Substitutions in an Antibody Fv Directed at a DUF6673 Domain-Containing Protein

The target is a DUF6673 domain-containing protein from Oscillospiraceae, and the binder is an antibody Fv with a heavy chain (HC) and a light chain (LC), each numbered sequentially from its first residue.

Target sequence: MRINGVELPLDLYDLETAGRVQKALCNLSQELGALERKDVDWCESLREQMGAICRFFDTAFGKGTARRLFGRRQNLRSGYDAVNEFFRAFYEIRSRPDML

Starting design, the first current lead: VH: QVQLLESGGKLVKPGGSLRLSCAASGFYFQLFAMIWIRQAPGKGLEWISYIDNINGNTIYADSLMGRFTISRDNAKNSLYLQMNSLRTEDTAVYYCARADKVTGGGGSTSKSLYHWGQGTLVTVSS VL: DIVMTQSPLSLPVTPGEPASISCRSSQSLVDSNGDNYLEWYLQKPGQSPQLLIYLASNRASGVPDRFSGSGSGTDFTLKISRVEAEDAGVYYCMQNLEKPWTFGGGTKVEIK

Backbone model:
């Protein structure tokens, strides 16, 4: 799949890829859930959310992926847009008849 | 802020069918497994069913005998419970809950029910 | 299915006094890492259940430190060091080692 001009191979038939993606999704879920329970100011919440998104892409696709997607100037809307693009591709693959 | 809101509970005759909904807001719904739990009047809690967010796998309590179907629509941020062949013993308040991943001191991970809806009452009576 | 047995069924408590609730599972809940898949929930009158303790001994976010969970294997305890009026309700243990997840029958704590 392609996000922000970056090619991100998503071969869920490959067991190592499926494992990394599963771990990345579980970690993102845990980090965002835990953040909801923290008493942090608004700006710190935005940073922690963006950090969790960056770690998601690096875990799923390899170190340096988040830098390639977002660069140095990180924007939380861009982060969540990328996550939404990932989910669209992920569920499309998961819905295929041969993906049992 | 996380919100879960069940709806669709009403009076139904034995043998009837009913579909419950759980509307989710304030979080990315597709990141979380979801669960239905029920509580008969004056009784304890009973886990009913689970739907995974990653592979979509569903698991049911054996006591349901294949009469209920859990489903989710990620585009609508909604969880559903289709209940068929209803019996008087299905009379209960039905809760939806979000499963949050947690980690123990030994490094194990688990799923805990941090967020529950307020419940919707299903009454099955002649 | 894993059967969860709670005792006592009813526990009247004077405010300021300690309370202790027991939960026993029909199978061990410990994994290879030494973590126990046992949770405690409180349902206050007219409310949805709320998580108190996860993985046997970890307090959930926002839960007061007067609540503590302990135990391992098949025997678990929830302790309240000094019961307050707001602690009234029904306490449930739950195992989440394997599906179906199962609850104990509940312990009703009444403030006298």
């Amino acid at each position: 799949m392609r996000i922000n001009g970056v090619e991100l191979p998503l071969d869920l038939y490959d067991l190592e890829t499926a494992g990394r993606v599963q771990k990345a999704l579980c970690n993102l879920s845990q980090e965002l859930g835990a953040l909801e329970r923290k008493d942090v100011d608004w700006c710190e919440s935005l940073r922690e959310q963006m950090g969790a998104i960056c770690r998601f892409f690096d875990t799923a696709f390899g170190k340096g992926t988040a830098r390639r997607l977002f660069g140095r100037r990180q924007n939380l809307r861009s982060g969540y847009d990328a996550v939404n693009e990932f989910f669209r591709a992920f569920y499309e693959i998961r819905s295929r008849p041969d993906m049992l | 802020q996380v919100q879960l809101l069940e709806s669709g509970g009403k009076l139904v005759k034995p043998g009837g069918s009913l579909r419950l909904s759980c509307a989710a807001s304030g979080f990315y719904f597709q990141l979380f497994a979801m669960i239905w739990i029920r509580q008969a009047p004056g009784k304890g809690l009973e886990w009913i069913s689970y739907i995974d967010n990653i592979n979509g796998n569903t698991i049911y309590a054996d006591s349901l005998m294949g009469r209920f179907t859990i489903s989710r629509d990620n585009a609508k941020n909604s969880l559903y419970l289709q209940m068929n062949s209803l019996r008087t013993e299905d009379t209960a308040v039905y809760y939806c809950a979000r499963a949050d991943k947690v980690t123990g001191g030994g490094g194990s991970t688990s799923k805990s029910l941090y967020h529950w809806g307020q419940g919707t009452l299903v009454t099955v009576s002649s | 299915d894993i059967v969860m047995t709670q005792s006592p069924l009813s526990l009247p408590v004077t405010p300021g006094e300690p309370a202790s609730i027991s939960c026993r599972s029909s199978q061990s809940l410990v994994d290879s890492n030494g973590d126990n898949y046992l949770e405690w929930y409180l349902q206050k009158p007219g409310q949805s259940p709320q998580l108190l303790i996860y993985l046997a001994s970890n307090r959930a976010s926002g839960v007061p430190d007067r609540f503590s969970g302990s135990g391992s294997g098949t025997d678990f305890t929830l302790k309240i060091s000094r019961v307050e009026a707001e602690d009234a309700g029904v306490y449930y243990c739950m195992q989440n080692l394997e599906k179906p997840w199962t609850f104990g029958g509940g312990t009703k704590v009444e403030i006298k």

All structures and outcomes here are computed: what is given is a predicted change in binding, and no binding has been measured.

1. The first candidate carries HC Phe32→Leu and HC Lys101→Gly. In the starting design, Phe32 in CDR-H1 rests against target Ser29, while Lys101 in CDR-H3 lies along target Cys26 and Gln30. Predicted binding with the two substitutions is worse than that of the current lead, which stays in place. Neither new residue is placed reliably in the model. A likely factor is lost contact surface, since leucine is smaller than phenylalanine and glycine has no side chain, but the two effects cannot be separated.

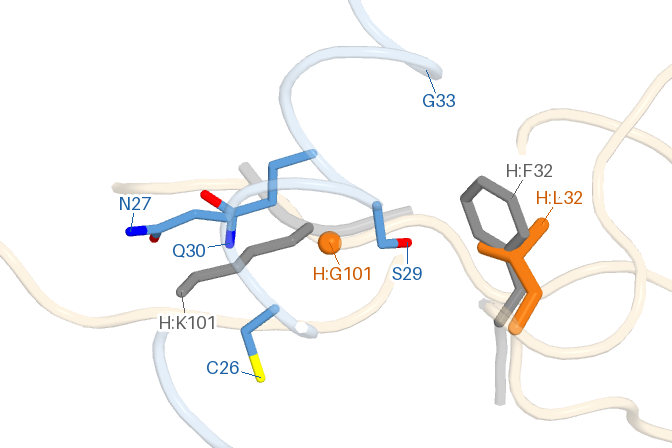
Close-up of HC Lys101→Gly and HC Phe32→Leu, with the old side chains in gray, the new ones in orange and target residues Cys26, Asn27, Ser29, Gln30 and Gly33 in blue. Here and below, any dashes link polar atoms that lie close in one sampled model; the text goes by what most predictions agree on, which may be fewer bonds.

2. This candidate combines HC Leu31→Ser, HC Phe32→Met, HC Asp100→Thr and LC Ser61→Leu. Leu31 sits against target Leu28, Ser29 and Phe87, and its backbone hydrogen-bonds to Ser29. Phe32 touches Ser29. Asp100 forms a salt bridge with target Arg37 despite the nearby like charge of Glu36. LC Ser61, in CDR-L2, contacts Arg37 and hydrogen-bonds to its backbone. In silico, the four substitutions should lower affinity for the target, and the current lead is kept. The new contacts are not resolved with confidence. One plausible contribution is the loss of charge at position 100, because threonine cannot form a salt bridge with Arg37.

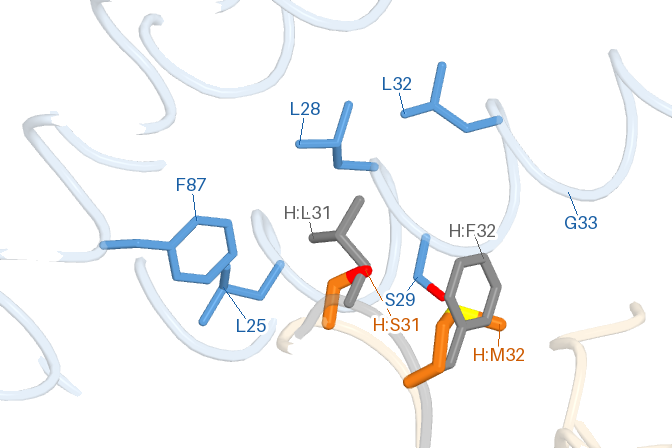
Close-up of HC Leu31→Ser and HC Phe32→Met, laid onto the earlier design's pose, with target residues Leu25, Leu28, Ser29, Leu32, Gly33 and Phe87.

3. The next candidate has HC Phe32→Tyr and HC Asn55→Asp. Phe32 again starts against target Ser29; Asn55, in CDR-H2, makes a backbone hydrogen bond to target Arg94. Swapping in this pair is predicted to leave the antibody a weaker binder than the current lead, which is retained. The model does not settle where either new side chain goes. The contacts offer no clear explanation: tyrosine keeps the aromatic ring, and aspartate brings a negative charge near a positive one.

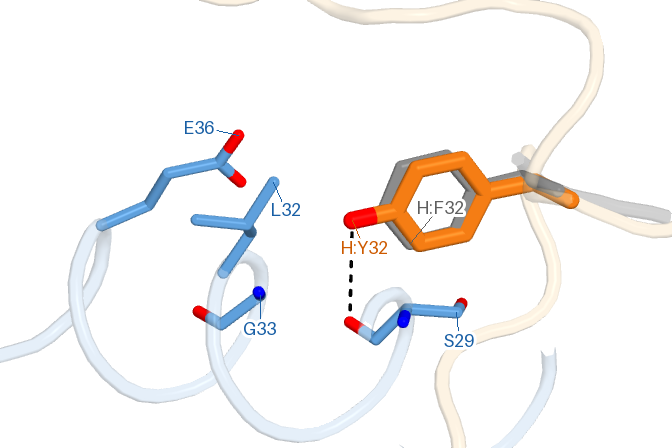
Close-up of HC Phe32→Tyr, with target residues Ser29, Leu32, Gly33 and Glu36.

4. Here the substitutions are HC Thr103→Ala and HC Gly104→Ser, neighbors in CDR-H3. Thr103 hydrogen-bonds to target Gln30, whereas Gly104 has no lasting contact with the target. Should the binder carry both, its affinity is predicted to rise, and this candidate becomes the current lead. Ala103 keeps only a marginal contact with Gln30, and Ser104 still makes none. The contacts do not explain the gain, since a hydrogen bond disappears and nothing visible replaces it.

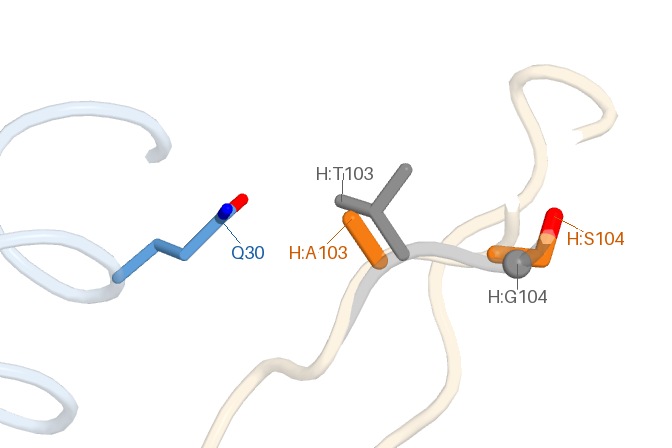
Close-up of HC Thr103→Ala and HC Gly104→Ser, with target residue Gln30.

5. Four substitutions are made on the new lead: HC Lys101→Ile, HC Ala103→His, HC Tyr114→Ala and LC Ser61→Gln. Lys101 grazes target Cys26 and Gln30, and Ala103 grazes Gln30. Tyr114, in CDR-H3, lies against target Arg37, which LC Ser61 also contacts while hydrogen-bonding to its backbone. Predicted binding of this candidate is far worse than that of the current lead, which stands. None of the four replacements has a dependable position. Removing the large aromatic side chain at 114 probably costs contact with Arg37, though its share of the loss is unknown.

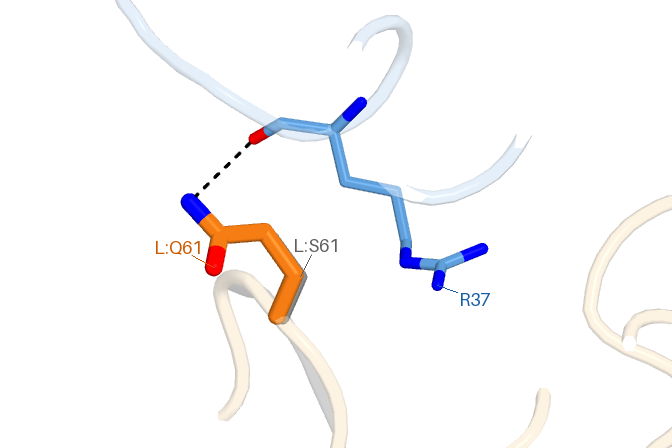
Close-up of LC Ser61→Gln, with target residue Arg37.

6. This candidate carries HC Tyr28→Phe and HC Ala33→Pro, both in CDR-H1. Tyr28 contacts target Val83 and Phe87 and hydrogen-bonds to target Asn84; Ala33 has no steady contact. In silico, the pair should raise affinity for the target by a large margin, and the candidate becomes the current lead. Phe28 gives up the hydrogen bond but now meets Leu32, Tyr80, Val83 and Phe87. Pro33 remains out of contact. The broader nonpolar contact at 28 may contribute, but the effect of proline is not isolated.

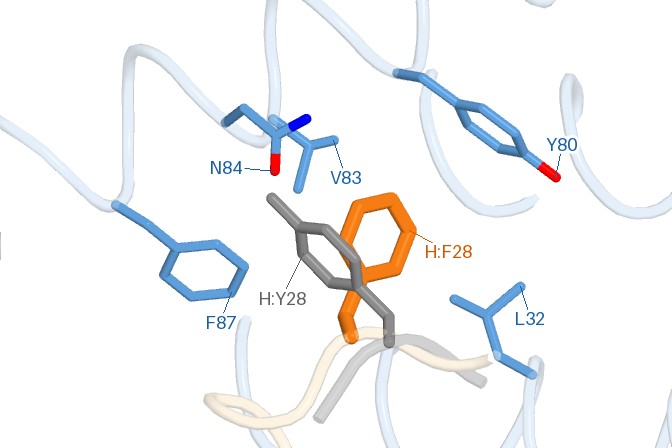
Close-up of HC Tyr28→Phe, with target residues Leu32, Tyr80, Val83, Asn84 and Phe87.

7. HC Leu31→Phe and HC Tyr114→Phe are tried together. Leu31 occupies its place beside target Leu28, Ser29 and Phe87, with its backbone hydrogen bond to Ser29, and Tyr114 lies against target Arg37. Swapping in both is predicted to leave a much weaker binder, so the current lead is unchanged. The modelled positions of the new rings are uncertain. Phenylalanine is bulkier than leucine and may not fit as well at 31, but the loss cannot be assigned to either position.

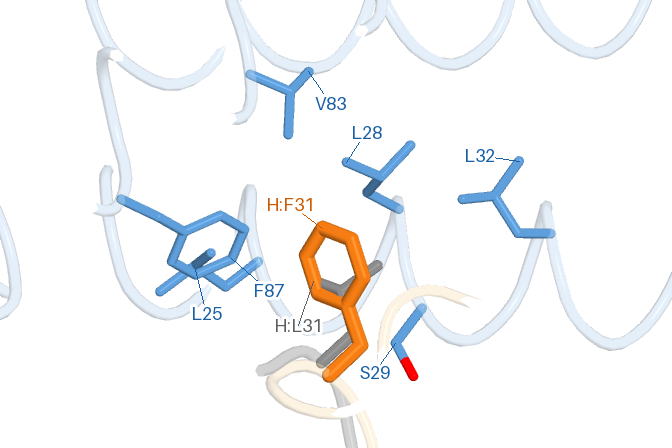
Close-up of HC Leu31→Phe, with target residues Leu25, Leu28, Ser29, Leu32, Val83 and Phe87.

8. Four CDR-H3 substitutions follow: HC Ala99→Phe, HC Asp100→Leu, HC Ser108→Val and HC Tyr114→His. Ala99 and Ser108 have no steady target contact. Asp100 pairs with target Arg37 in a salt bridge, close to Glu36, and Tyr114 rests on Arg37. Should the binder carry all four, its affinity is predicted to fall sharply, and the current lead remains. No new contact can be read with confidence. The uncharged leucine cannot replace the salt bridge to Arg37, which is one likely part of the loss.

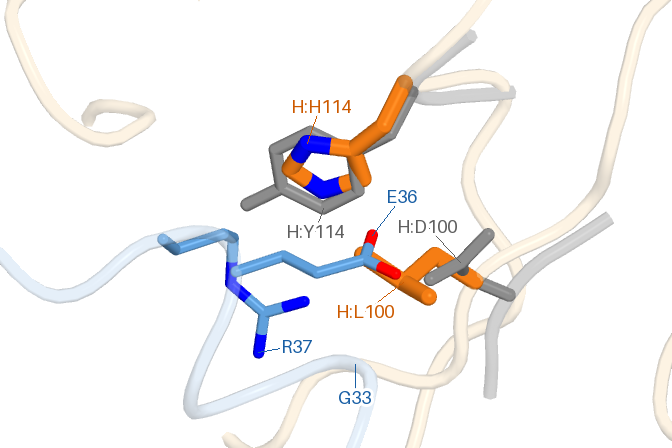
Close-up of HC Asp100→Leu and HC Tyr114→His, with target residues Gly33, Glu36 and Arg37.

9. The substitutions are HC Phe28→Trp, HC Thr58→Lys, HC Val102→Glu and LC Tyr37→Leu. Phe28 touches target Leu32, Tyr80, Val83 and Phe87; the other three residues have no steady contact. Predicted binding of this candidate is better than that of the current lead, whose place it takes. Trp28 keeps all four contacts, adds target Ile53 and hydrogen-bonds to Asn84. Glu102 makes slight contact with Gln30, while Lys58 and LC Leu37 make none. The larger aromatic surface plus a polar group at 28 is a plausible source of the gain, though the other three substitutions may also matter.

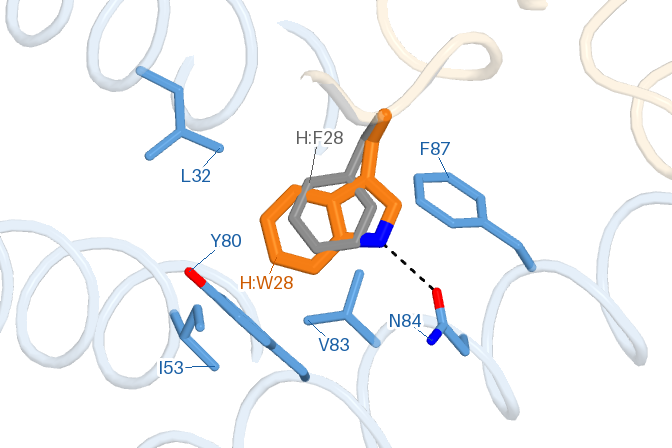
Close-up of HC Phe28→Trp, with target residues Leu32, Ile53, Tyr80, Val83, Asn84 and Phe87.

10. This candidate has HC Leu31→Val, HC Arg98→Tyr, HC Tyr114→Trp and LC Ser61→Val. Leu31 contacts target Leu28, Ser29 and Phe87 and holds Ser29 through its backbone. Arg98, in CDR-H3, forms a salt bridge with target Glu36, near the like charge of Arg37. Tyr114 and LC Ser61 both contact Arg37, the latter also hydrogen-bonding to its backbone. In silico, the set should lower affinity greatly, and the current lead is kept. The replacements lack trustworthy placements. Tyrosine at 98 has no positive charge to offer Glu36, a probable but unisolated cost.

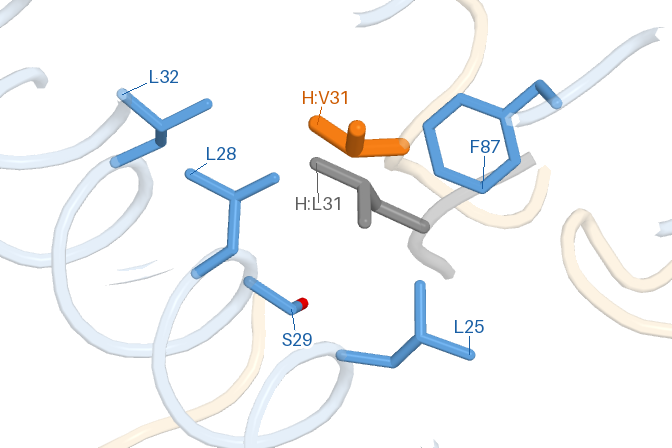
Close-up of HC Leu31→Val, with target residues Leu25, Leu28, Ser29, Leu32 and Phe87.

11. HC Phe32→Asn and HC Asn55→Tyr come next. Phe32 lies against target Ser29, and Asn55 has only a light contact with target Arg94. Swapping in the pair is predicted to leave a much weaker binder, and the current lead holds. Asn32 scarcely reaches Ser29. Tyr55, by contrast, contacts Gln22 and Arg94, hydrogen-bonds to Gln22 and makes a backbone hydrogen bond to Arg94. These added contacts do not bring a predicted gain; losing the aromatic ring at 32 may be part of the reason.

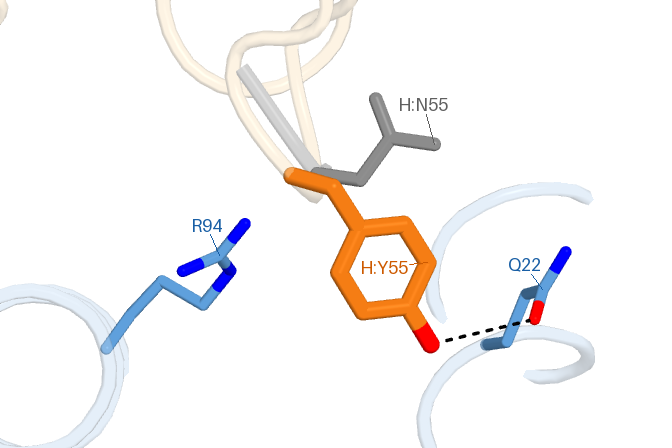
Close-up of HC Asn55→Tyr, with target residues Gln22 and Arg94.

12. The candidate carries HC Ile54→Glu and HC Lys101→His. Ile54, in CDR-H2, sits against target Leu25 and makes a backbone hydrogen bond to target Arg94; Lys101 only brushes target Gln30. Should the binder carry both, its affinity is predicted to fall, and the current lead stays. Glu54 retains the backbone hydrogen bond but loses Leu25, while His101 gains firmer contact with Gln30. A charged side chain is probably a poor substitute for isoleucine beside nonpolar Leu25.

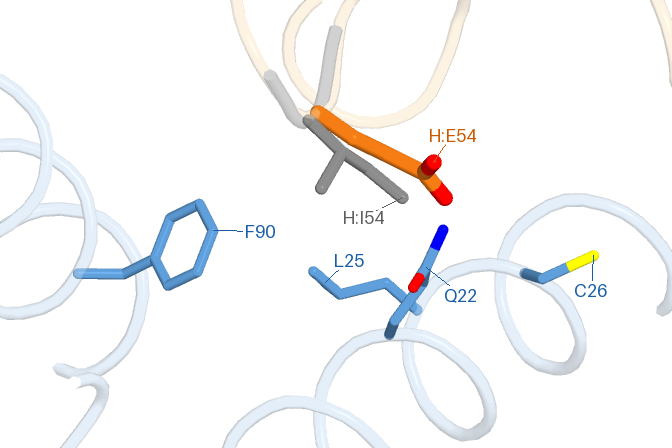
Close-up of HC Ile54→Glu, with target residues Gln22, Leu25, Cys26 and Phe90.

13. HC Leu31→Thr is combined with HC Ile54→Asp. Leu31 begins with target Leu28, Ser29 and Phe87 plus its backbone bond to Ser29; Ile54 begins with Leu25 and a backbone bond to Arg94. Predicted binding is far worse than that of the current lead, which is not replaced. Thr31 keeps the backbone bond, Ser29 and Phe87 but loses Leu28. Asp54 gains a salt bridge with Arg94 but loses Leu25. Backbone hydrogen bonds from HC Gln30 and HC Asn53 to target Tyr91 also vanish. The new salt bridge apparently does not offset the lost nonpolar contacts and hydrogen bonds.

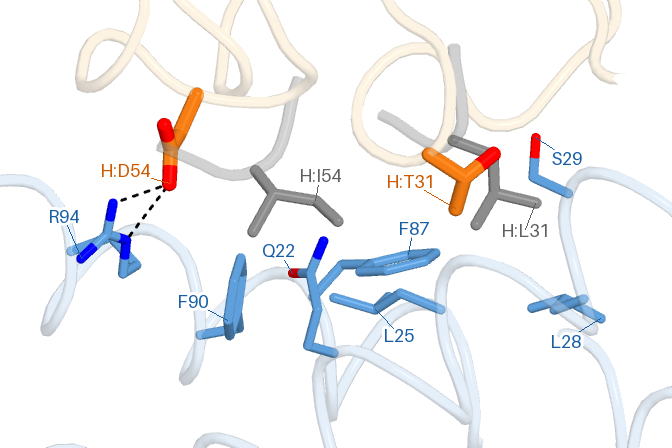
Close-up of HC Leu31→Thr and HC Ile54→Asp, with target residues Gln22, Leu25, Leu28, Ser29, Phe87, Phe90 and Arg94.

14. The substitutions are HC Asn55→Lys and HC Arg98→His. Asn55 lightly touches target Arg94, and Arg98 forms its salt bridge with target Glu36. In silico, the pair should lower affinity by a large margin, leaving the current lead in place. The model gives no firm view of either new side chain. Lysine brings a positive charge toward Arg94, and histidine is less reliably charged than arginine, so less favorable electrostatics may contribute.

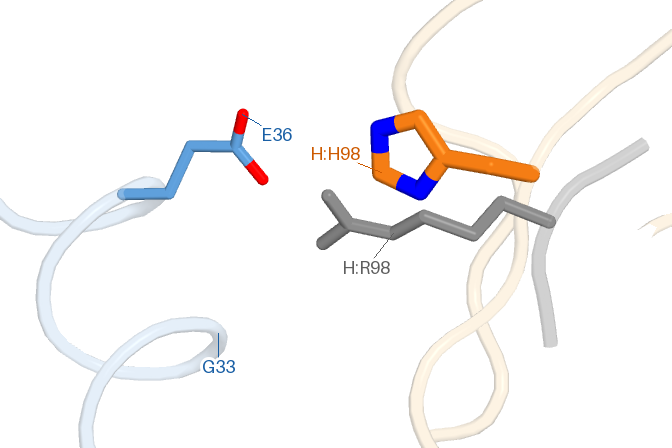
Close-up of HC Arg98→His, with target residues Gly33 and Glu36.

15. This candidate has HC Asp100→Tyr and LC Ser61→Thr. Asp100 forms a salt bridge with target Arg37, and LC Ser61 contacts the same residue and hydrogen-bonds to its backbone. Swapping in both is predicted to leave a much weaker binder, so the current lead is retained. Tyr100 contacts Gln30, Gly33 and Arg37 and hydrogen-bonds to the backbone of Gln30. LC Thr61 still touches Arg37 but without the hydrogen bond. The new contacts seem not to compensate for losing the negative charge opposite Arg37.

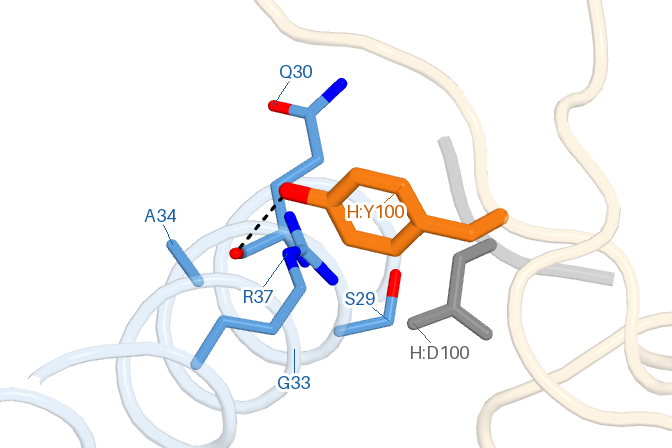
Close-up of HC Asp100→Tyr, with target residues Ser29, Gln30, Gly33, Ala34 and Arg37.

The overall best is the candidate of paragraph 9, predicted to bind far better than the starting design. It combines HC Tyr28→Trp, Ala33→Pro, Thr58→Lys, Val102→Glu, Thr103→Ala and Gly104→Ser with LC Tyr37→Leu.

Final design: VH: QVQLLESGGKLVKPGGSLRLSCAASGFWFQLFPMIWIRQAPGKGLEWISYIDNINGNKIYADSLMGRFTISRDNAKNSLYLQMNSLRTEDTAVYYCARADKEASGGGSTSKSLYHWGQGTLVTVSS VL: DIVMTQSPLSLPVTPGEPASISCRSSQSLVDSNGDNLLEWYLQKPGQSPQLLIYLASNRASGVPDRFSGSGSGTDFTLKISRVEAEDAGVYYCMQNLEKPWTFGGGTKVEIK

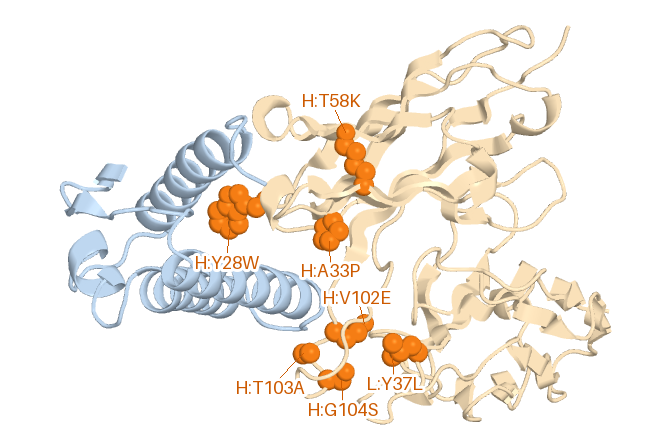
The whole final complex, with the target in pale blue, the binder in pale orange and the side chains that differ from the start shown as orange spheres.

What this target wants from a binder, as far as the predictions show, is a large aromatic side chain at HC 28, set among Leu32, Ile53, Tyr80, Val83 and Phe87. Phenylalanine and then tryptophan appear in successive improved candidates, with tryptophan also reaching Asn84. Nearby, the predictions favor keeping leucine at HC 31, phenylalanine at HC 32 and isoleucine at HC 54; polar or charged replacements there accompany losses, as do the nonpolar alternatives tried at 31 and 32.

At the charged end of the site, they favor arginine at HC 98 facing Glu36, and aspartate at HC 100 facing Arg37. Tyrosine at HC 114 and the small, polar serine at LC 61 also appear worth keeping beside Arg37. At HC 103, alanine is favored over threonine, although the visible contacts do not say why.

The predictions advise against giving up these charge pairs for neutral side chains, or trading the Leu25 contact at HC 54 for an acidic group. They also caution against counting new contacts as gains: tyrosine at HC 55 or HC 100 adds several, yet both candidates fall far behind. Every candidate combines substitutions, so these are preferences for positions in context, not proven effects of single residues.